The starting design is an antibody Fv that settles into no reliable position on its target, an ExeA-like protein from Pseudomonadota. Every structure and outcome here is computed, and none is measured.

Target: MLIGYLTGEKPVSAELVESVLSRQLDDLEPTLTRHGYRIKDLVEQFDAKPTEIKALFSNALDPVRAAELRDKMLAAGLPI

Starting design: VH: QITLKESGPTLVKPTQTLTLTCTFSGFSLTTFYVAVSWIRQPPGKALEWLASIYSDDRKYYNPSLKSRLTVTKDTSKNQVVLTMTNMDPVDTATYYCARLYRHRADYWGQGTLVTVSS VL: DIQMTQSPSSLSTSVGDRVTITCRASQDIMFFLAWYQQKPGKAPKLLIYDATSLQSGVASRFSGSGSGTDFTFTISSLQPEDVATYFCQQYADYLDTFGQGTKLEIK

Co-folded model of the target and the binder:
């Protein structure tokens, strides 16, 4: 769990996890842009389509695919 | 050397199901930035993308044909298979498989002409 | 669907001439565009990717420019072996679409 990694707590509460996940979805594009990540960088690094990245940012991407991309971004150390 | 080759029937009757196999060598469909696409070209007409399958098993289909198409892979055999149901004479075309490297088709098979007629 | 409109549909010029072919996308595709050459009876060959980048092993007389919705493919000095049909393709969306092609002939 993302919150578990940040705080070092195990187990973490469902309310805490939902709070962080909700904020991450709302803040994803601004956070990545602030740290210098462009759509083309994300396309290249994660072998995604530009329209998938745009859909991820607008919360219009299939939930399973969105989770997969976020997990890959976290595993790669992106500041999210 | 990277190569791809299409195999399957060259003559199909209307309503029958077409099955084409792409056999490739020189790369593996296990690298995350690699995929295989199926593209067709009716005689004298533009290329039309049909389907793509990625190393992580993500599959994408041309929406106008999606109900008729299935793409699968067997990475141990270096093969990708396209199935297209309910063939019609308008589906007569040369069918290509191509390697996608970072979403662009950098290697193509020679193509196979599939004729659909009674 | 992202539509690719290519022009001209055919072109007949002389060896040594500068050739220009254009593609227009129905919506912004940034730089996610490729140009292919298809010689008669052969499969397409990738020449240009990401709108401007030359594929390895492709002659330097071929170039691409543009971004967004308007793209140009150029042959700086036409050679006899350049007789072919040229296609653009967008790959910004999961539904890849191709231009209808430009047939290039030599007078």

H: and L: mark the antibody's heavy and light chains, and residues without a prefix belong to the target. Numbering runs sequentially along each chain. Each round is compared with the baseline, the best design so far.

What does H:Arg58→Leu do in CDR-H2, where the arginine has no clear partners?

Prediction: It is predicted to weaken binding and is dropped. The placement stays uncertain, so contacts offer no explanation.

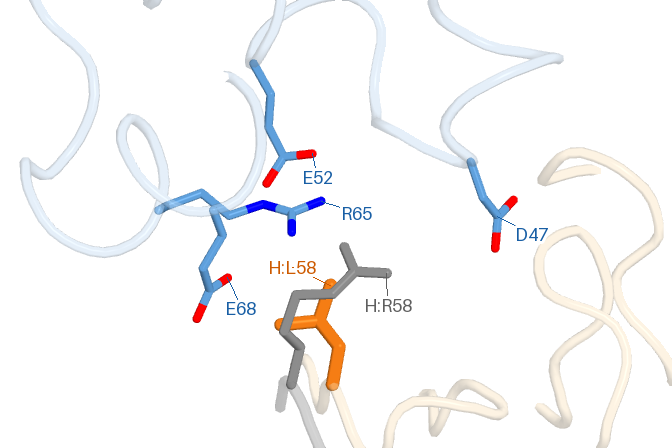
H:Arg58→Leu, with the old side chain in gray, the new one in orange and target Asp47, Glu52, Arg65 and Glu68 in blue. Each close-up shows one of several predicted models, with close polar atoms joined by dashes; a bond that most other predictions lack is treated as absent in the text.

How does L:Asp93→Ser fare, removing a charge from CDR-L3?

Prediction: Weaker binding is expected, again without a dependable structure to say why.

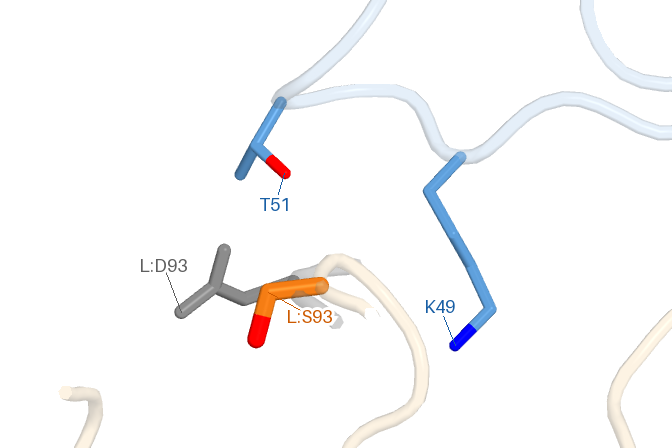
L:Asp93→Ser beside target Lys49 and Thr51.

What about H:Asp56→Asn, which turns a CDR-H2 acid into an amide?

Prediction: This too is predicted to weaken binding, and the contacts remain unresolved.

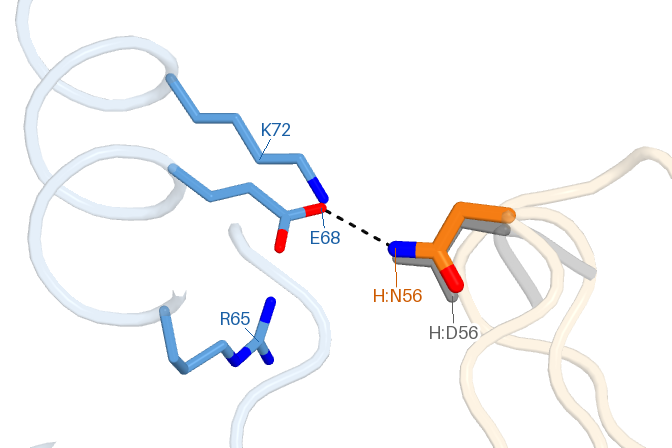
H:Asp56→Asn with target Arg65, Glu68 and Lys72.

What follows from H:Tyr33→Arg, trading a CDR-H1 ring with no established contacts for a positive charge?

Prediction: The swap is predicted to strengthen binding and becomes the baseline. The antibody now has a defined position, with H:Arg33 forming a salt bridge to Glu44, hydrogen bonding to that residue's backbone and resting against Asp47. A long, positive side chain probably suits this acidic patch.

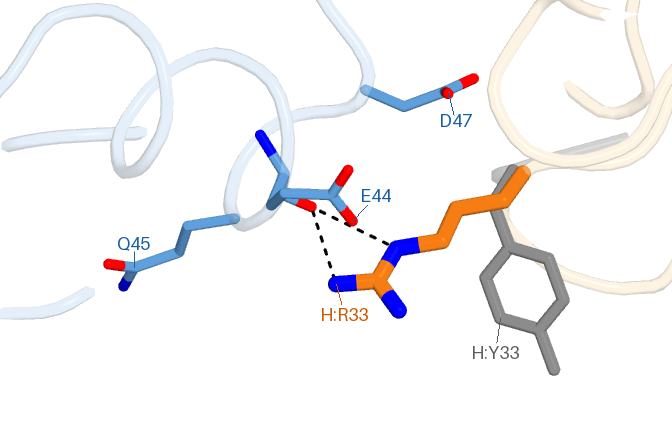
H:Tyr33→Arg with target Glu44, Gln45 and Asp47.

Next door, H:Phe32 lies against Phe46 and Asp47. How does H:Phe32→Asn compare?

Prediction: Binding is predicted to weaken. Asparagine only grazes Asp47, suggesting that the ring's broad surface matters. Farther away, L:Ala92 and L:Asp93 lose hydrogen bonds to Thr51, although H:Tyr60 and L:Tyr94 gain packing.

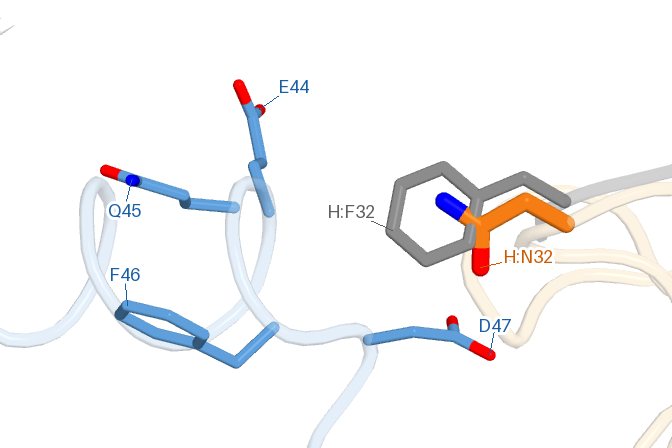
H:Phe32→Asn with target Glu44, Gln45, Phe46 and Asp47.

And H:Phe32→Ser, replacing the same ring with something smaller still?

Prediction: Modelled binding weakens sharply, and the placement becomes unreliable. Serine presumably covers even less of the target than asparagine. Phenylalanine stays.

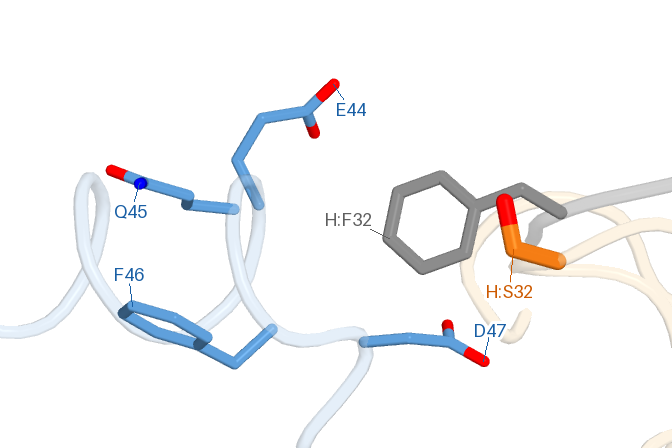
H:Phe32→Ser with target Glu44, Gln45, Phe46 and Asp47.

In the baseline, L:Asp93 touches and hydrogen bonds to Thr51, while its backbone bonds to Lys49. What does L:Asp93→Trp do?

Prediction: It is predicted to weaken binding greatly. No clear arrangement emerges, but a bulky ring may be a poor substitute for a compact hydrogen bond acceptor.

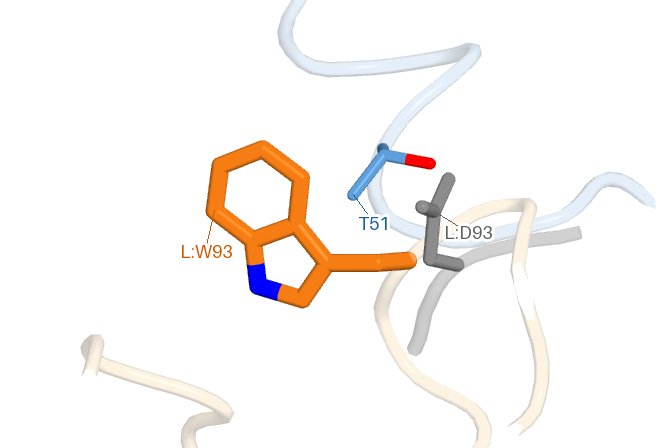
L:Asp93→Trp beside target Thr51.

H:Tyr54 in CDR-H2 brushes Asp47 and Lys49, and L:Tyr91 in CDR-L3 brushes Lys49 and Pro50. What happens when H:Tyr54→Phe + L:Tyr91→Phe removes both hydroxyls?

Prediction: Computed binding is far weaker, with no settled position. Such light contacts do not explain the loss, and neither swap can be singled out.

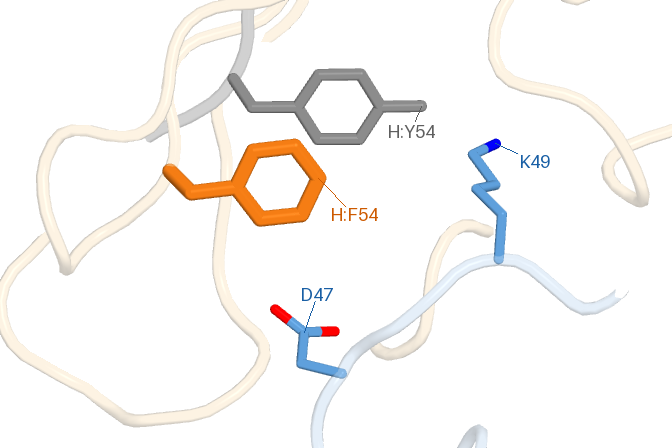
H:Tyr54→Phe with target Asp47 and Lys49.

What of H:Arg33→Tyr + H:Tyr54→Leu, replacing both the partner of Glu44 and the ring near Asp47 and Lys49?

Prediction: The pair is predicted to weaken binding severely, leaving the placement uncertain. Undoing the arginine's earlier gain probably contributes, while leucine's share is unknown.

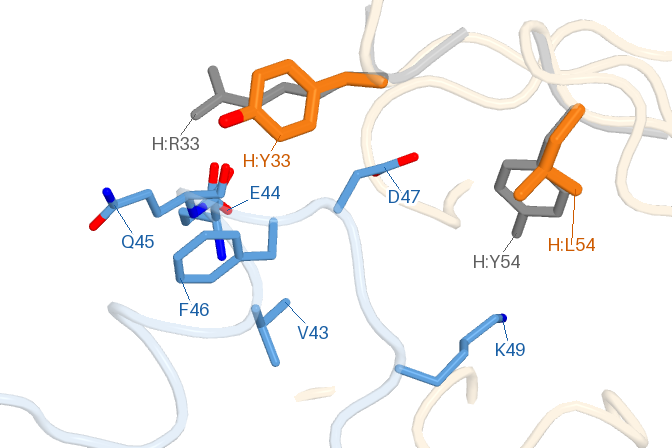
H:Arg33→Tyr + H:Tyr54→Leu laid onto the earlier design's pose, with target residues including Glu44, Asp47 and Lys49.

H:Tyr60 in CDR-H2 hydrogen bonds to Glu52. How does H:Arg33→Ile + H:Tyr60→Phe fare, changing it along with the partner of Glu44?

Prediction: Much weaker binding is expected, and no trustworthy complex results. Neither new side chain can hydrogen bond, a plausible cause, though their effects cannot be separated.

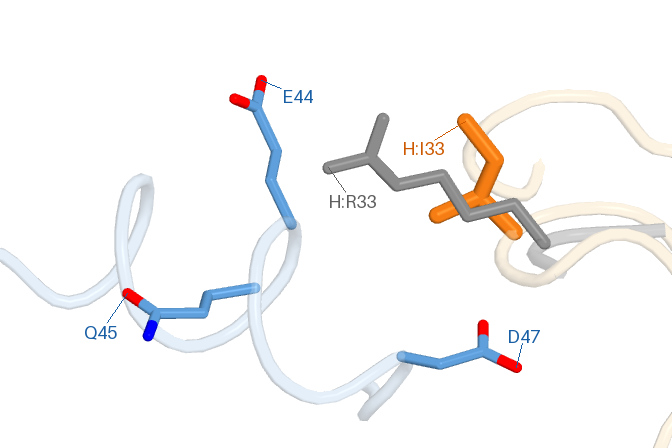
H:Arg33→Ile with target Glu44, Gln45 and Asp47.

H:Arg102 in CDR-H3 also forms a salt bridge with Glu44. What does H:Arg102→Phe bring?

Prediction: It is predicted to weaken binding. The ring rests on Glu44 but cannot pair with its charge, and H:Arg33 loses its salt bridge as well. Added packing by H:Phe32 on Gln45 and H:His103 on Ala48 apparently fails to compensate.

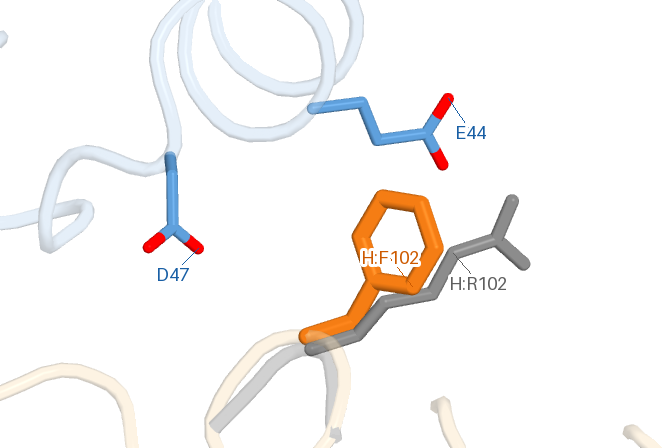
H:Arg102→Phe with target Glu44 and Asp47.

What if H:Tyr54→Arg puts a positive charge where tyrosine skims Asp47 and Lys49?

Prediction: Modelled binding is about the same, so the baseline stands. The arginine forms a salt bridge with Asp47, but H:His103 loses its hydrogen bond to that residue, and negative H:Asp56 now sits near it. The gains and costs may cancel.

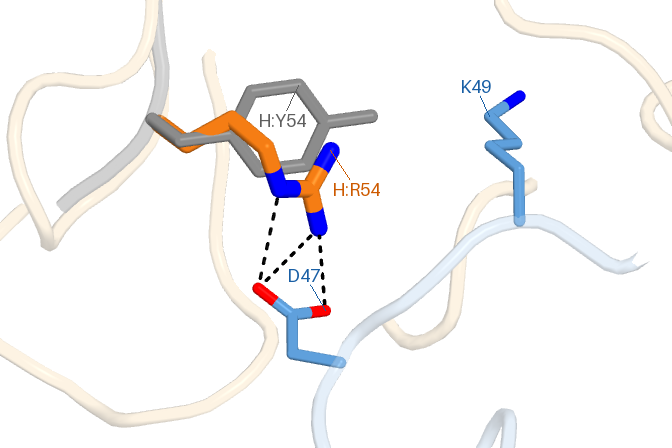
H:Tyr54→Arg with target Asp47 and Lys49.

H:His103 in CDR-H3 lies against Asp47 and Lys49, hydrogen bonding to Asp47 and the Ala48 backbone, while H:Arg33 holds Glu44. How does exchanging their identities, H:Arg33→His + H:His103→Arg, turn out?

Prediction: The exchange is predicted to weaken binding, and the contacts become unclear. Each site may need its own reach and charge, though either swap could be responsible.

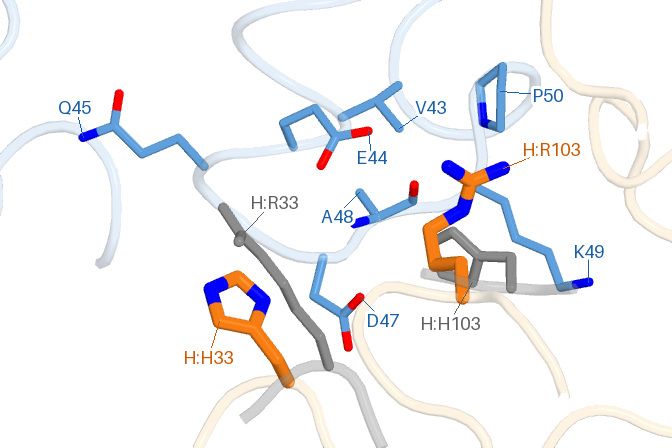
H:Arg33→His + H:His103→Arg with target residues including Glu44, Asp47, Ala48 and Lys49.

L:Ala92 in CDR-L3 touches Pro50 and uses its backbone to hydrogen bond with Thr51. What does L:Ala92→Pro do?

Prediction: Computed binding weakens steeply, and the antibody has no dependable position. Proline lacks a backbone NH and restricts loop shape, either of which could disrupt the pairing with Thr51.

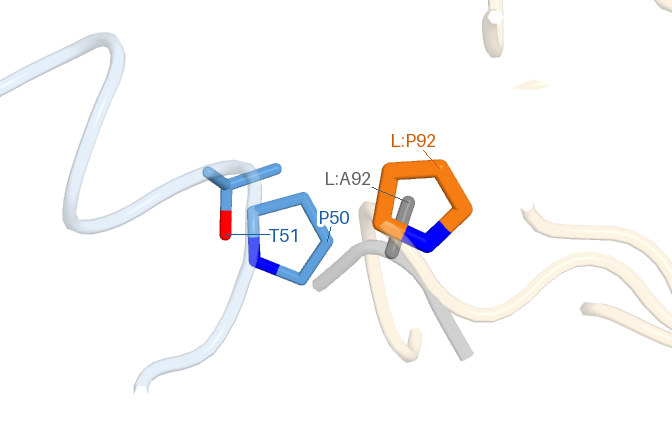
L:Ala92→Pro with target Pro50 and Thr51.

In CDR-L1, L:Phe32 rests on Val43 and Pro50. How does L:Phe32→His compare?

Prediction: Expected binding is essentially unchanged, and the swap is not kept. Histidine retains Pro50 but loses Val43, suggesting that a smaller ring is adequate here.

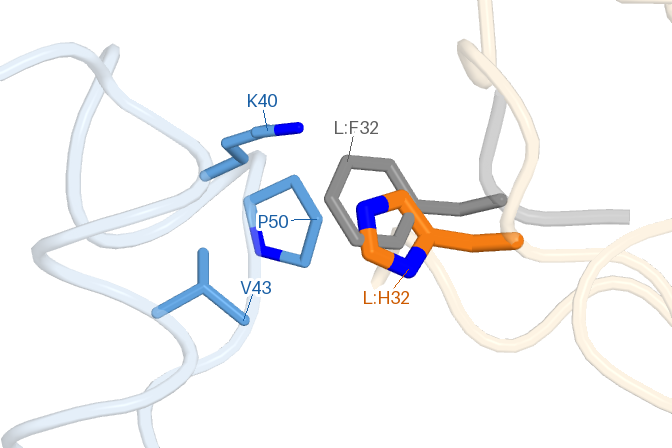
L:Phe32→His with target Lys40, Val43 and Pro50.

L:Met30 in CDR-L1 leans on Ile39, and L:Asp96 in CDR-L3 forms a salt bridge with Lys49. What comes of L:Met30→Leu + L:Asp96→Glu?

Prediction: Together they are predicted to strengthen binding, and both join the baseline. Leucine lightly contacts Ile39 and Pro50, and glutamate keeps the salt bridge. The L:Tyr91 backbone gains a hydrogen bond to Lys49, and H:His103 settles against Ala48. The longer acid may improve the fit around Lys49, but neither swap is tested alone.

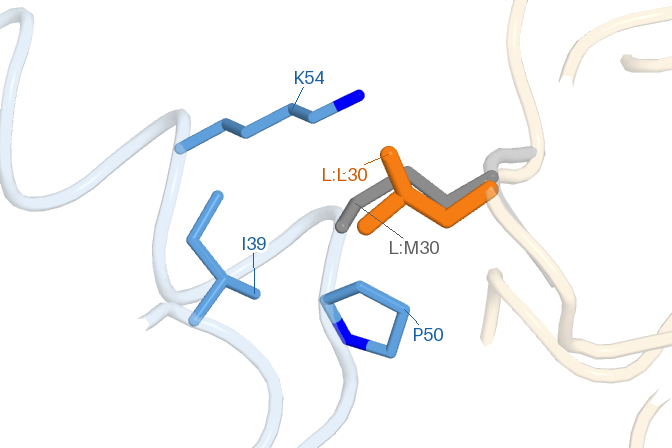
L:Met30→Leu with target Ile39, Pro50 and Lys54.

What does L:Asp93→Thr do, replacing the acid that hydrogen bonds to Thr51 with a branched alcohol?

Prediction: It is predicted to weaken binding by a wide margin. Threonine keeps the backbone bond to Lys49 and still touches Thr51, but the hydrogen bond to Thr51 disappears. With serine and tryptophan also faring worse, the carboxylate seems important.

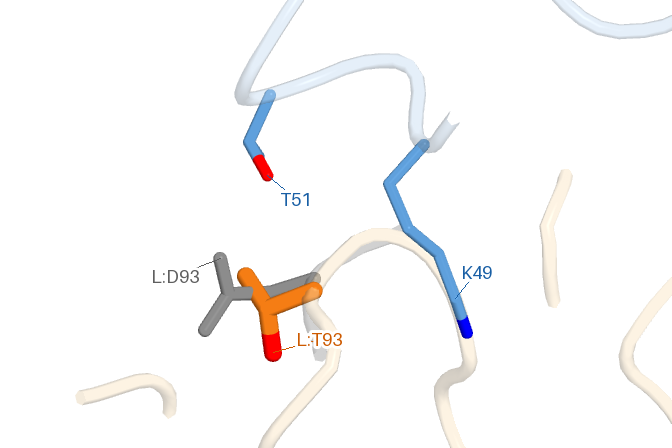
L:Asp93→Thr with target Lys49 and Thr51.

What happens when L:Phe32→Tyr adds a hydroxyl to the ring lying on Val43 and Pro50?

Prediction: Binding is predicted to strengthen, and the swap is kept. Tyrosine preserves both contacts without showing a new hydrogen bond. H:Asp56 no longer sits close to the like charge of Glu68, but that also happens in the previous round, so the contacts do not clearly explain the gain.

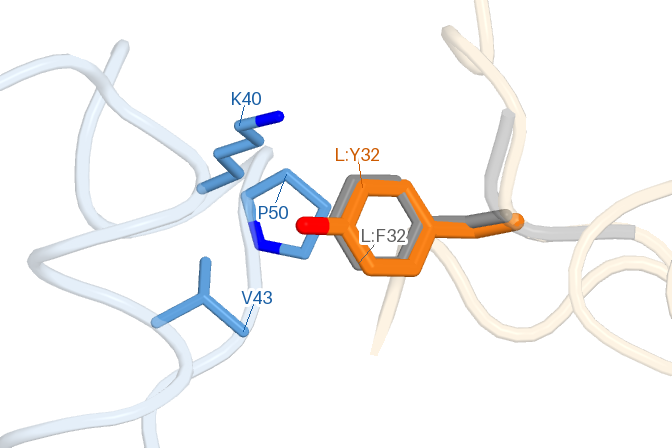
L:Phe32→Tyr with target Lys40, Val43 and Pro50.

The best design overall carries H:Tyr33→Arg + L:Met30→Leu + L:Phe32→Tyr + L:Asp96→Glu. Its predicted binding is far stronger than the starting design's, and its interface is modelled with moderate confidence.

Final design: VH: QITLKESGPTLVKPTQTLTLTCTFSGFSLTTFRVAVSWIRQPPGKALEWLASIYSDDRKYYNPSLKSRLTVTKDTSKNQVVLTMTNMDPVDTATYYCARLYRHRADYWGQGTLVTVSS VL: DIQMTQSPSSLSTSVGDRVTITCRASQDILFYLAWYQQKPGKAPKLLIYDATSLQSGVASRFSGSGSGTDFTFTISSLQPEDVATYFCQQYADYLETFGQGTKLEIK

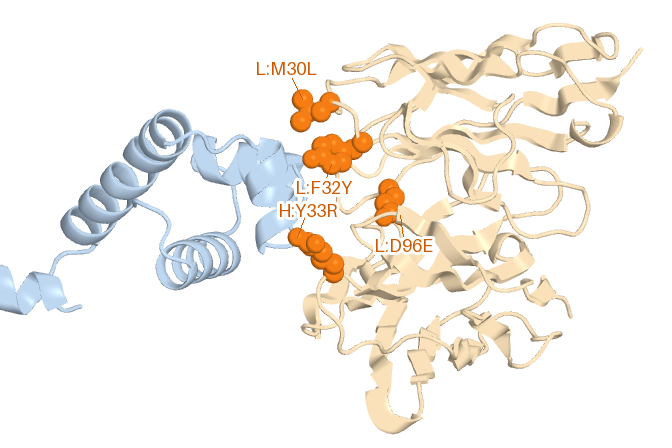
The whole final complex, with the target in pale blue, the binder in pale orange and the side chains that differ from the start as orange spheres.

Against this target, the predictions favor positive charge facing Glu44 and Asp47. H:Arg33 and H:Arg102 pair with Glu44, H:Arg58 pairs with Asp47, and H:His103 adds hydrogen bonds to Asp47 and Ala48. A further arginine at H:54 brings no net gain. Acids meet the target's lysines, L:Glu96 at Lys49 and H:Asp56 at Lys72.

Along Lys49 to Glu52, the predictions favor a CDR-L3 that offers backbone hydrogen bonds from L:91 to L:93, with aspartate at L:93 for Thr51 and L:Tyr94 reaching Glu52 and Arg65. Aromatic rings suit the packing sites, phenylalanine at H:32 against Phe46 and tyrosine at L:32 against Val43 and Pro50. The predictions argue against small polar residues at H:32, proline at L:92, replacing L:Asp93 or H:Asp56, removing the H:Tyr54 and L:Tyr91 hydroxyls together, and trading the interface arginines for hydrophobic side chains.